How do you grip a surface that is part grease and part charge? The site we are looking at offers a helix studded with alanine, valine, leucine and methionine, but arginines and aspartates sit among them, and the neighbouring strand carries acids of its own. A binder has to cover the nonpolar patches without stranding those charges away from water.

Our target is a bacterial enzyme of the catechol 2,3-dioxygenase-like lactoylglutathione lyase family. Every structure and outcome I describe is computed, not measured.

Here is the target: MLDHVSITVDDLDAAVRFYDAVLGELGHERVSSTGSAAGYGPRNSPDDDTHCYLSIVLGSPAPDDRHWAFRAGARADVVRFHALAMVNGGSDDGGVDERPEYHPGYFSAFVRDPSGNRLEAVHHRLCSG

And here is our starting minibinder, 63 residues long: SSNSMSFDRAVDVLFRAIKEIGFSPEERRRLIELLARIAKGSERAMKRFEEFKRRLEEEAARQ

Predicted starting complex, target first:
């Protein structure tokens, strides 16, 4: 569905510290870095177009209640994402909780990055359990 | 102090999750490893973690 996402930040060093921590724990490495941007996850190519990557771009952010959600491989990864955000320059913006109003077992956390961009990590209930 | 508060709050979230949510043994281990790293950021959090670790070692010794 998405090819890539670009998130604007006002302090690239602070953002790299934050995103290295929270995305690294979700299994996404920083794969590129310039004076004005950092990239996370594999890019698409002529031979492989199955990826969605994230760019963190220096600029003038305008944060609001819109958010990006990252898929977590386990409920523990949602908890780790939230804790790491808080100790790497981000903040809590909704806590870790089950949110059954979406569906049974919907487990997620909301945070803000150092520039105020709203993020979610989410894990969906497994079919067998 | 404000840095200490964010480490203390993160440790509270981790302890609550470990106690209240049924995690697999592997997930629990990964949470405890993260808890150990985060606890280093606050003197209060480190004391809480050392007490938690001591209780785990006592439980293991009874096996």
């Amino acid at each position: 569905m998405l090819d890539h996402v670009s998130i604007t930040v006002d302090d690239l060093d602070a953002a790299v510290r934050f995103y290295d921590a929270v995305l690294g724990e979700l299994g996404h490495e920083r794969v590129s870095s310039t004076g004005s941007a950092a990239g996370y996850g594999p890019r698409n190519s002529p031979d492989d177009d199955t990826h969605c990557y994230l760019s963190i771009v220096l600029g003038s952010p305008a944060p609001d209640d819109r958010h990006w959600a990252f898929r977590a491989g386990a409920r523990a990864d949602v908890v780790r994402f939230h804790a790491l955000a808080m100790v790497n320059g981000g903040s809590d913006d909704g806590g870790v909780d089950e949110r059954p109003e979406y569906h049974p077992g919907y487990f997620s956390a909301f945070v803000r990055d150092p520039s105020g961009n709203r993020l979610e990590a989410v894990h969906h209930r497994l079919c067998s359990g | 102090s404000s840095n200490s508060m964010s480490f203390d709050r993160a440790v509270d979230v981790l302890f609550r999750a470990i106690k209240e949510i049924g995690f697999s043994p592997e997930e629990r281990r990964r949470l405890i490893e993260l808890l150990a790293r985060i606890a280093k950021g606050s003197e209060r959090a480190m004391k809480r973690f050392e007490e938690f670790k001591r209780r785990l070692e006592e439980e293991a010794a009874r096996q």

Two binder helices and their connecting loop face the target helix running from Arg75 to Val87. Mutations are always in the binder, and residues numbered above 70 are always the target's. Each mutant is built on the best design so far and compared with it.

We begin with L14R+E27A. In this mutant, the predicted interaction with the target is greatly weakened, and no reliable bound structure emerges. Leu14, in the first helix, had rested on Ala83, while Glu27, in the second, hydrogen-bonded to the Ala76 backbone. Putting a charge against a nonpolar patch could be costly, and so could deleting a hydrogen bond.

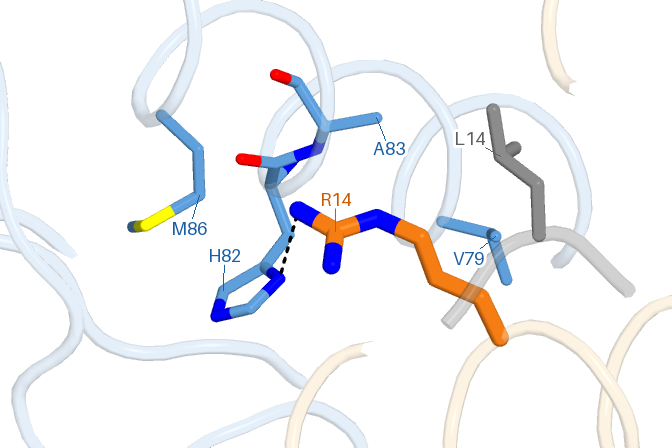
L14R near target Val79, His82, Ala83 and Met86, with the old side chain gray, the new one orange and target residues blue. Only one of the repeated predictions is pictured each time, with dashes for its possible hydrogen bonds; some don't hold up in repeat predictions, and the text doesn't count them.

For V13Y+L31I, the model expects binding to fall sharply, and it cannot place the binder with confidence. Val13 had touched His82, and Leu31, in the second helix, had covered Ala76, Val79 and Arg80. Tyrosine adds much bulk, whereas isoleucine only moves a branch, so crowding at position 13 is my tentative reading.

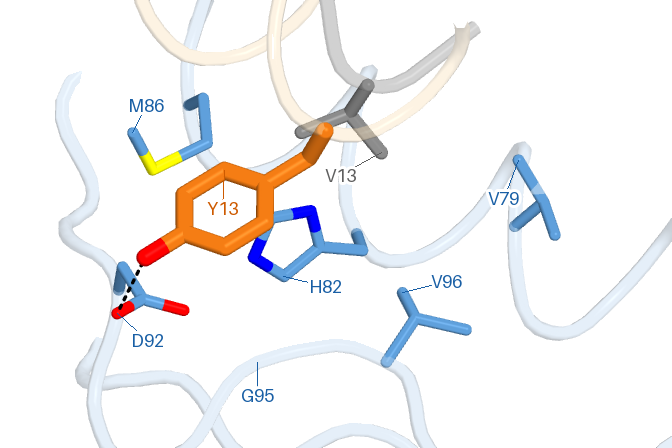
V13Y with target Val79, His82, Met86, Asp92 and Val96.

M5A+I21F is predicted to improve binding. Position 5 makes no lasting contact with either side chain. At the end of the first helix, though, Ile21 touched only Phe107, and Phe21 reaches Asp97 and Glu98 as well. A broad ring plausibly covers this edge of the site better, although the mutations are not separated. Elsewhere, Val13 gains Val96 and Arg9 gains Asp92, while Arg30 loses its salt bridge to Asp77. We carry both mutations forward.

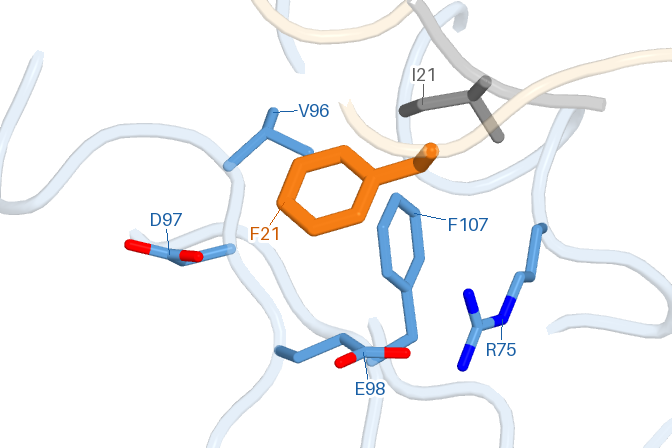
I21F beside target Arg75, Val96, Asp97, Glu98 and Phe107.

As far as predicted binding goes, R9H+F21M is roughly neutral. His9, in the first helix, still touches Met86 and Asp92 but lacks arginine's salt bridge to the aspartate. Met21 keeps Phe107, trades the two acids for Val96, and makes a backbone hydrogen bond to Arg75. A long, flexible side chain can apparently stand in for the ring. We keep Arg9 and Phe21.

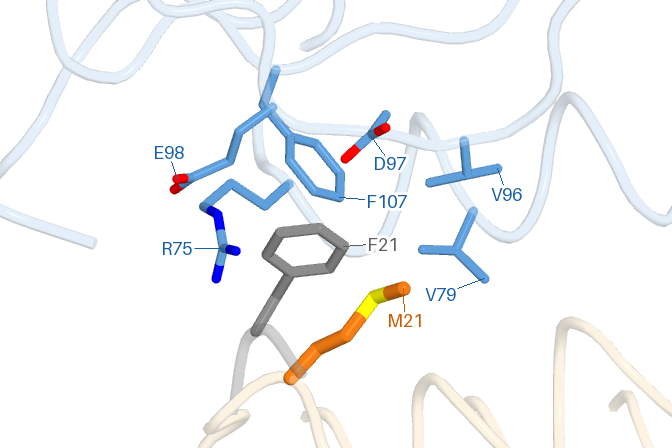
F21M among target Arg75, Val79, Val96, Asp97, Glu98 and Phe107.

With the best design so far as the baseline, F21S+L31G lowers predicted affinity drastically, leaving no trustworthy complex. Phe21 had covered Asp97, Glu98 and Phe107, and Leu31 had covered Val79 and Arg80. Serine and glycine offer almost nothing to replace that surface, and glycine may also loosen the helix.

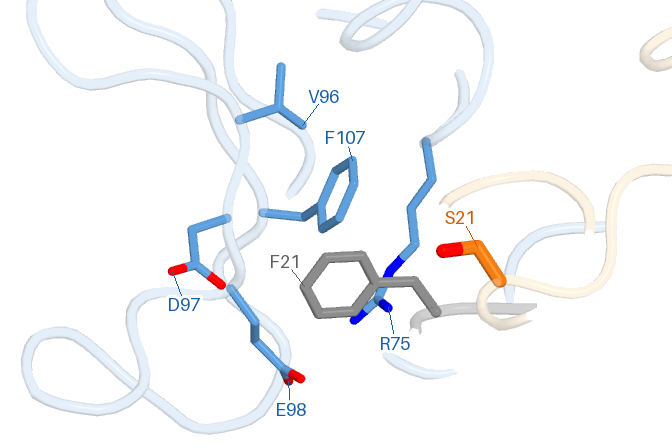
F21S with target Arg75, Val96, Asp97, Glu98 and Phe107.

The computed affinity of F23S+L34Q trails far behind that of the best design so far. Phe23, in the loop, had lain against Arg75 and Ala76, and serine holds on to neither. In the second helix, Gln34 keeps leucine's contact with Leu84 but lets go of Arg80. The binder shifts, perhaps because two nonpolar supports have turned polar together.

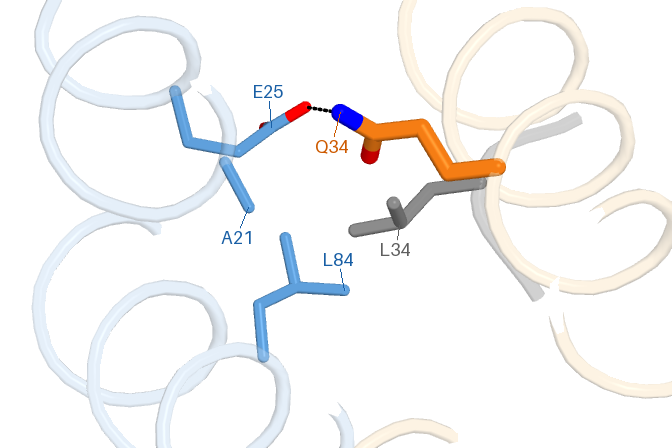
L34Q near target Ala21, Glu25 and Leu84, with the old binder laid onto the new pose.

In the R9W+V13Q mutant, the modelled interaction is essentially preserved. Trp9 stays on Met86 but leaves Asp92, and Gln13 stays on His82 but leaves Val96. Phe21 picks up Val96, and Phe7 meets Val87, which may compensate. Once again, the salt bridge from position 9 looks dispensable. With no clear gain, we keep neither mutation.

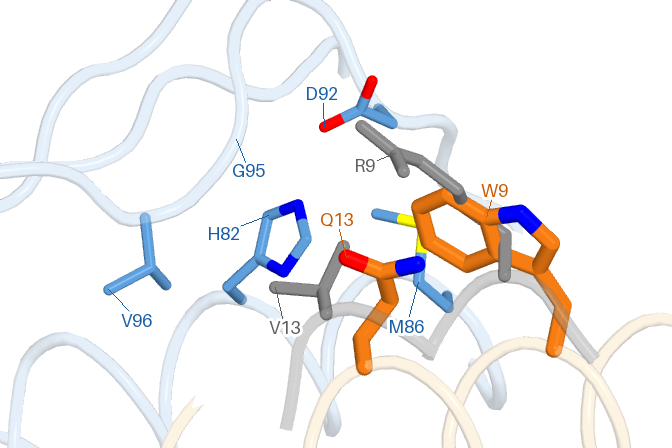
R9W and V13Q facing target His82, Met86, Asp92 and Val96.

For A10W+F23W, the model expects a steep drop in binding and finds no convincing way to dock the binder. Ala10, in the first helix, had sat against Met86, and Phe23 against Arg75 and Ala76. Where a methyl group already reaches the target, an indole probably has no room, and the loop may be overfilled too.

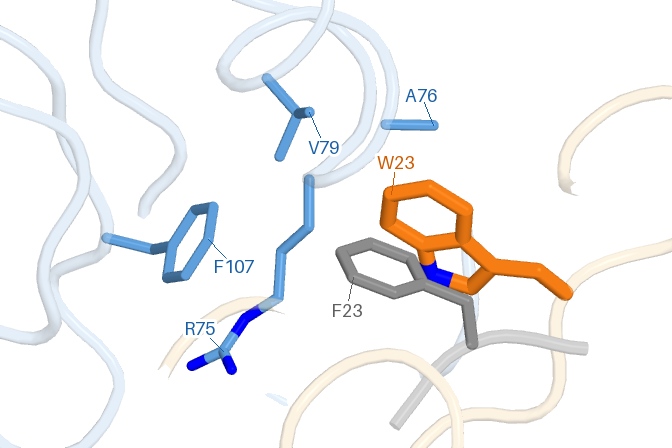
F23W with target Arg75, Ala76, Val79 and Phe107.

F7M+V13P is expected to impair binding. Met7, early in the first helix, settles on Val87, which phenylalanine only grazed. Pro13 retains His82 but loses Val96, and nearby Arg9 parts from Asp92. Glutamine at position 13 came with those same losses at little apparent cost, so I suspect proline's distortion of the helix.

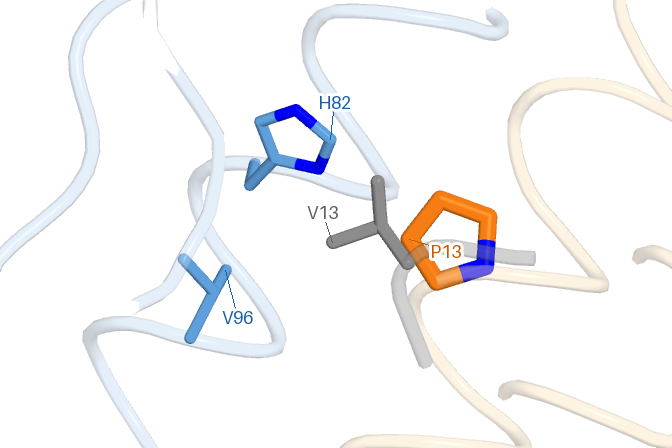
V13P opposite target His82 and Val96.

For binding to the target, S6G+R16Y is predicted to be beneficial. Both sit in the first helix. Ser6 had leaned on Met86, whereas glycine only brushes Met86 and Val87, and neighbouring Phe7 now engages Val87. Arg16 had a salt bridge to Asp97 and a hydrogen bond to the Val96 backbone. Tyr16 instead lies against Asp97 and hydrogen-bonds to it. Packing plus a hydrogen bond may be worth more than an exposed ion pair, though glycine could share the credit. Both mutations stay.

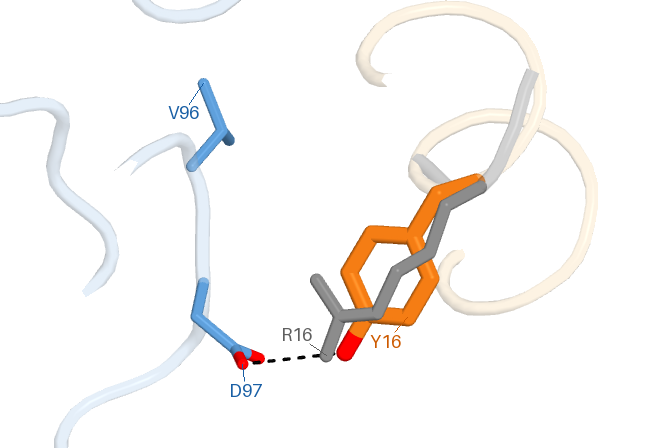
R16Y next to target Val96 and Asp97.

Compared with the best design so far, L31N+L34W lowers predicted affinity severely. Asn31 hydrogen-bonds to Arg80 but abandons Val79. Trp34 adds Ala83 to leucine's contacts with Arg80 and Leu84, while Ala10 loses Met86. The new contacts may not repay the uncovering of Val79, or the indole may wedge the helices apart.

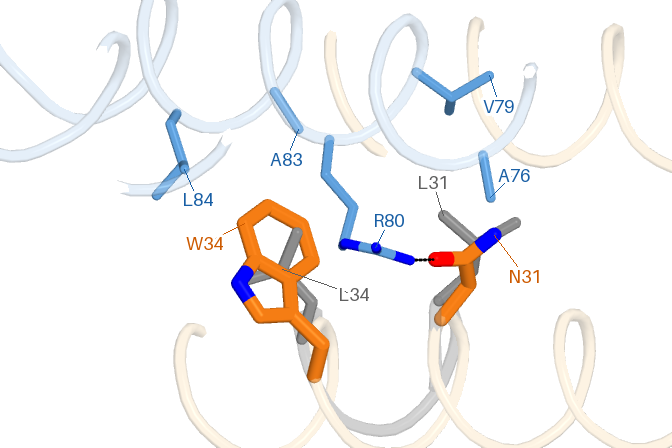
L34W and L31N against target Ala76, Val79, Arg80, Ala83 and Leu84.

The predicted affinity of G6A+A10Q falls far short of the best design so far, with no dependable bound arrangement. Gly6 had skimmed Met86 and Val87, and Ala10 had nestled against Ala83 and Met86. Serine was accommodated at position 6 earlier, so the likelier trouble is a long, polar glutamine in alanine's tight space.

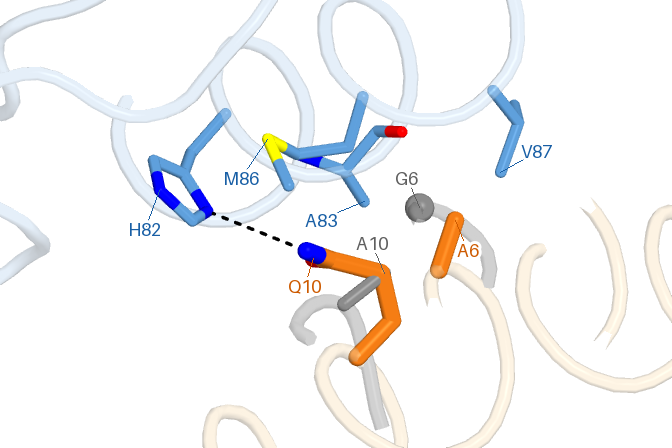
A10Q and G6A with target His82, Ala83, Met86 and Val87.

In the G6M+F21V mutant, the computed interaction is much weaker. Met6 makes no more than glycine's glancing contacts. Val21 loses Asp97, Glu98 and Phe107 and merely grazes Arg75, and the binder slides into a different position. Valine seems too short to bridge a gap that phenylalanine and methionine can span, although Met6 may contribute.

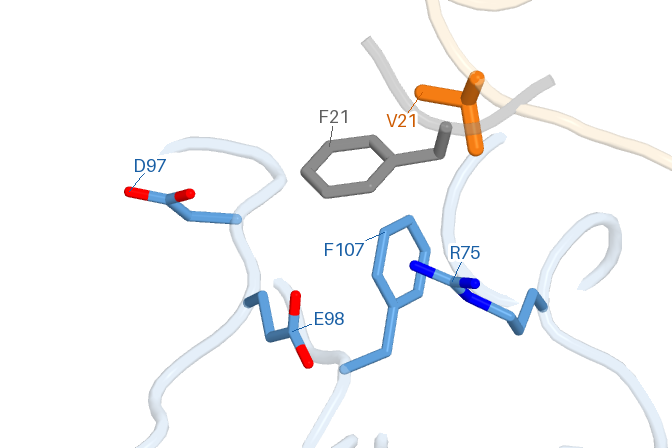
F21V with target Arg75, Asp97, Glu98 and Phe107.

For E27L+L31N, the model expects binding to fall a long way. Leu27 gives up glutamate's contact with Ala76 and hardly reaches Arg80. Asn31 again hydrogen-bonds to Arg80 and again leaves Val79. As the binder shifts, Tyr16 and Phe21 lose their packing on Asp97. Asparagine has now fared poorly with two different partners, suggesting that position 31 needs to be nonpolar.

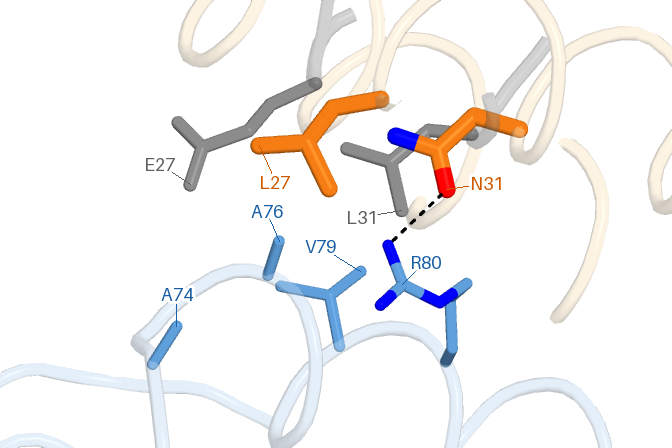
L31N and E27L near target Ala74, Ala76, Val79 and Arg80.

A17M+F23Y is predicted to impair binding severely. In the first helix, Met17 extends alanine's contact with Val79 to Val96 and Phe107. But Tyr23 keeps only Arg75, losing Ala76 and Val79, and Tyr16 loses its hydrogen bond to Asp97. The added bulk may displace its neighbours, or the hydroxyl may be unwelcome in a nonpolar spot.

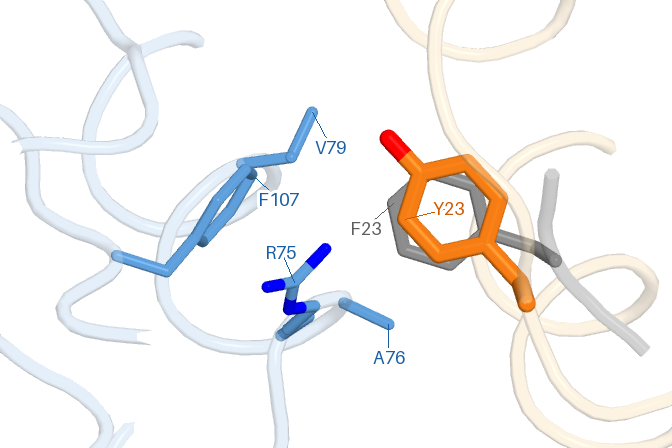
F23Y beside target Arg75, Ala76, Val79 and Phe107.

As far as modelled binding goes, L14A+L31I is beneficial. Ala14 only brushes Val79, where leucine had packed. Ile31 keeps Val79 and exchanges Arg80 for Ala76. Meanwhile Phe23 reaches Phe107, and Glu27 hydrogen-bonds to the backbone of Arg75 and Ala76. Trimming position 14 may let this end of the binder seat more closely. Notice that L31I appeared earlier in a much poorer mutant, which points toward its partner there, V13Y, although the background has also changed. We keep both mutations.

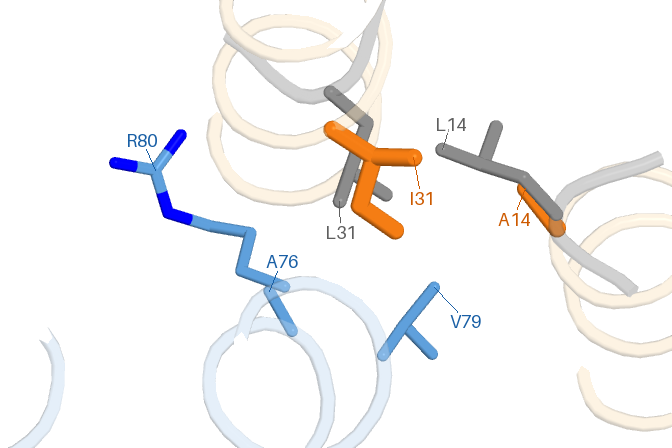
L31I and L14A facing target Ala76, Val79 and Arg80.

That gives us the best design overall, M5A+S6G+L14A+R16Y+I21F+L31I. It has a confidently modelled interface and is predicted to bind far better than the starting design.

Its sequence is: SSNSAGFDRAVDVAFYAIKEFGFSPEERRRIIELLARIAKGSERAMKRFEEFKRRLEEEAARQ

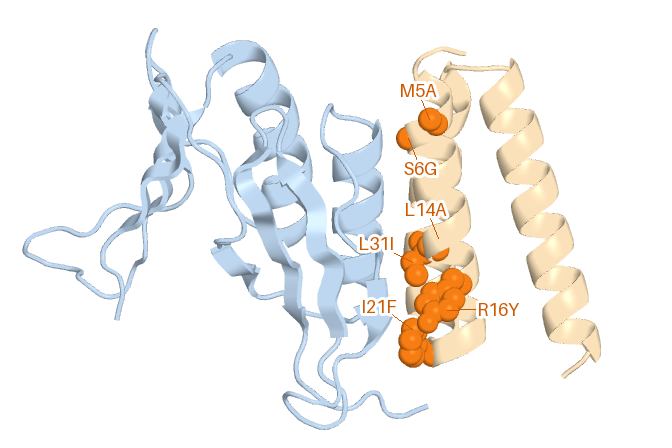
The final complex, with the target pale blue, the binder pale orange and side chains that differ from the start as orange spheres.

So what does this target want? Mutations always came in pairs, so each preference is an inference. The predictions favor a close, nonpolar fit along the target helix: alanine at binder position 10 against Ala83 and Met86, small residues at 14 and 17, isoleucine or leucine at 31 over Val79, and leucine at 34 on Arg80 and Leu84. Phe7 and Ile38 complete that face at Val87.

Around the loop and toward the target's strands, they favor phenylalanine or methionine at 21 to reach Phe107, phenylalanine at 23 across Arg75, Ala76 and Val79, tyrosine at 16 for Asp97, and glutamate at 27 to accept backbone hydrogen bonds where the target helix begins. Position 9 is forgiving, and 13 tolerates valine or glutamine.

They argue against bulk at 10 or 17, a charge at 14, proline or tyrosine at 13, a short side chain at 21, and polar replacements at 23, 31 or 34. Charged as this site is, the predictions appear to reward a snug fit more than salt bridges.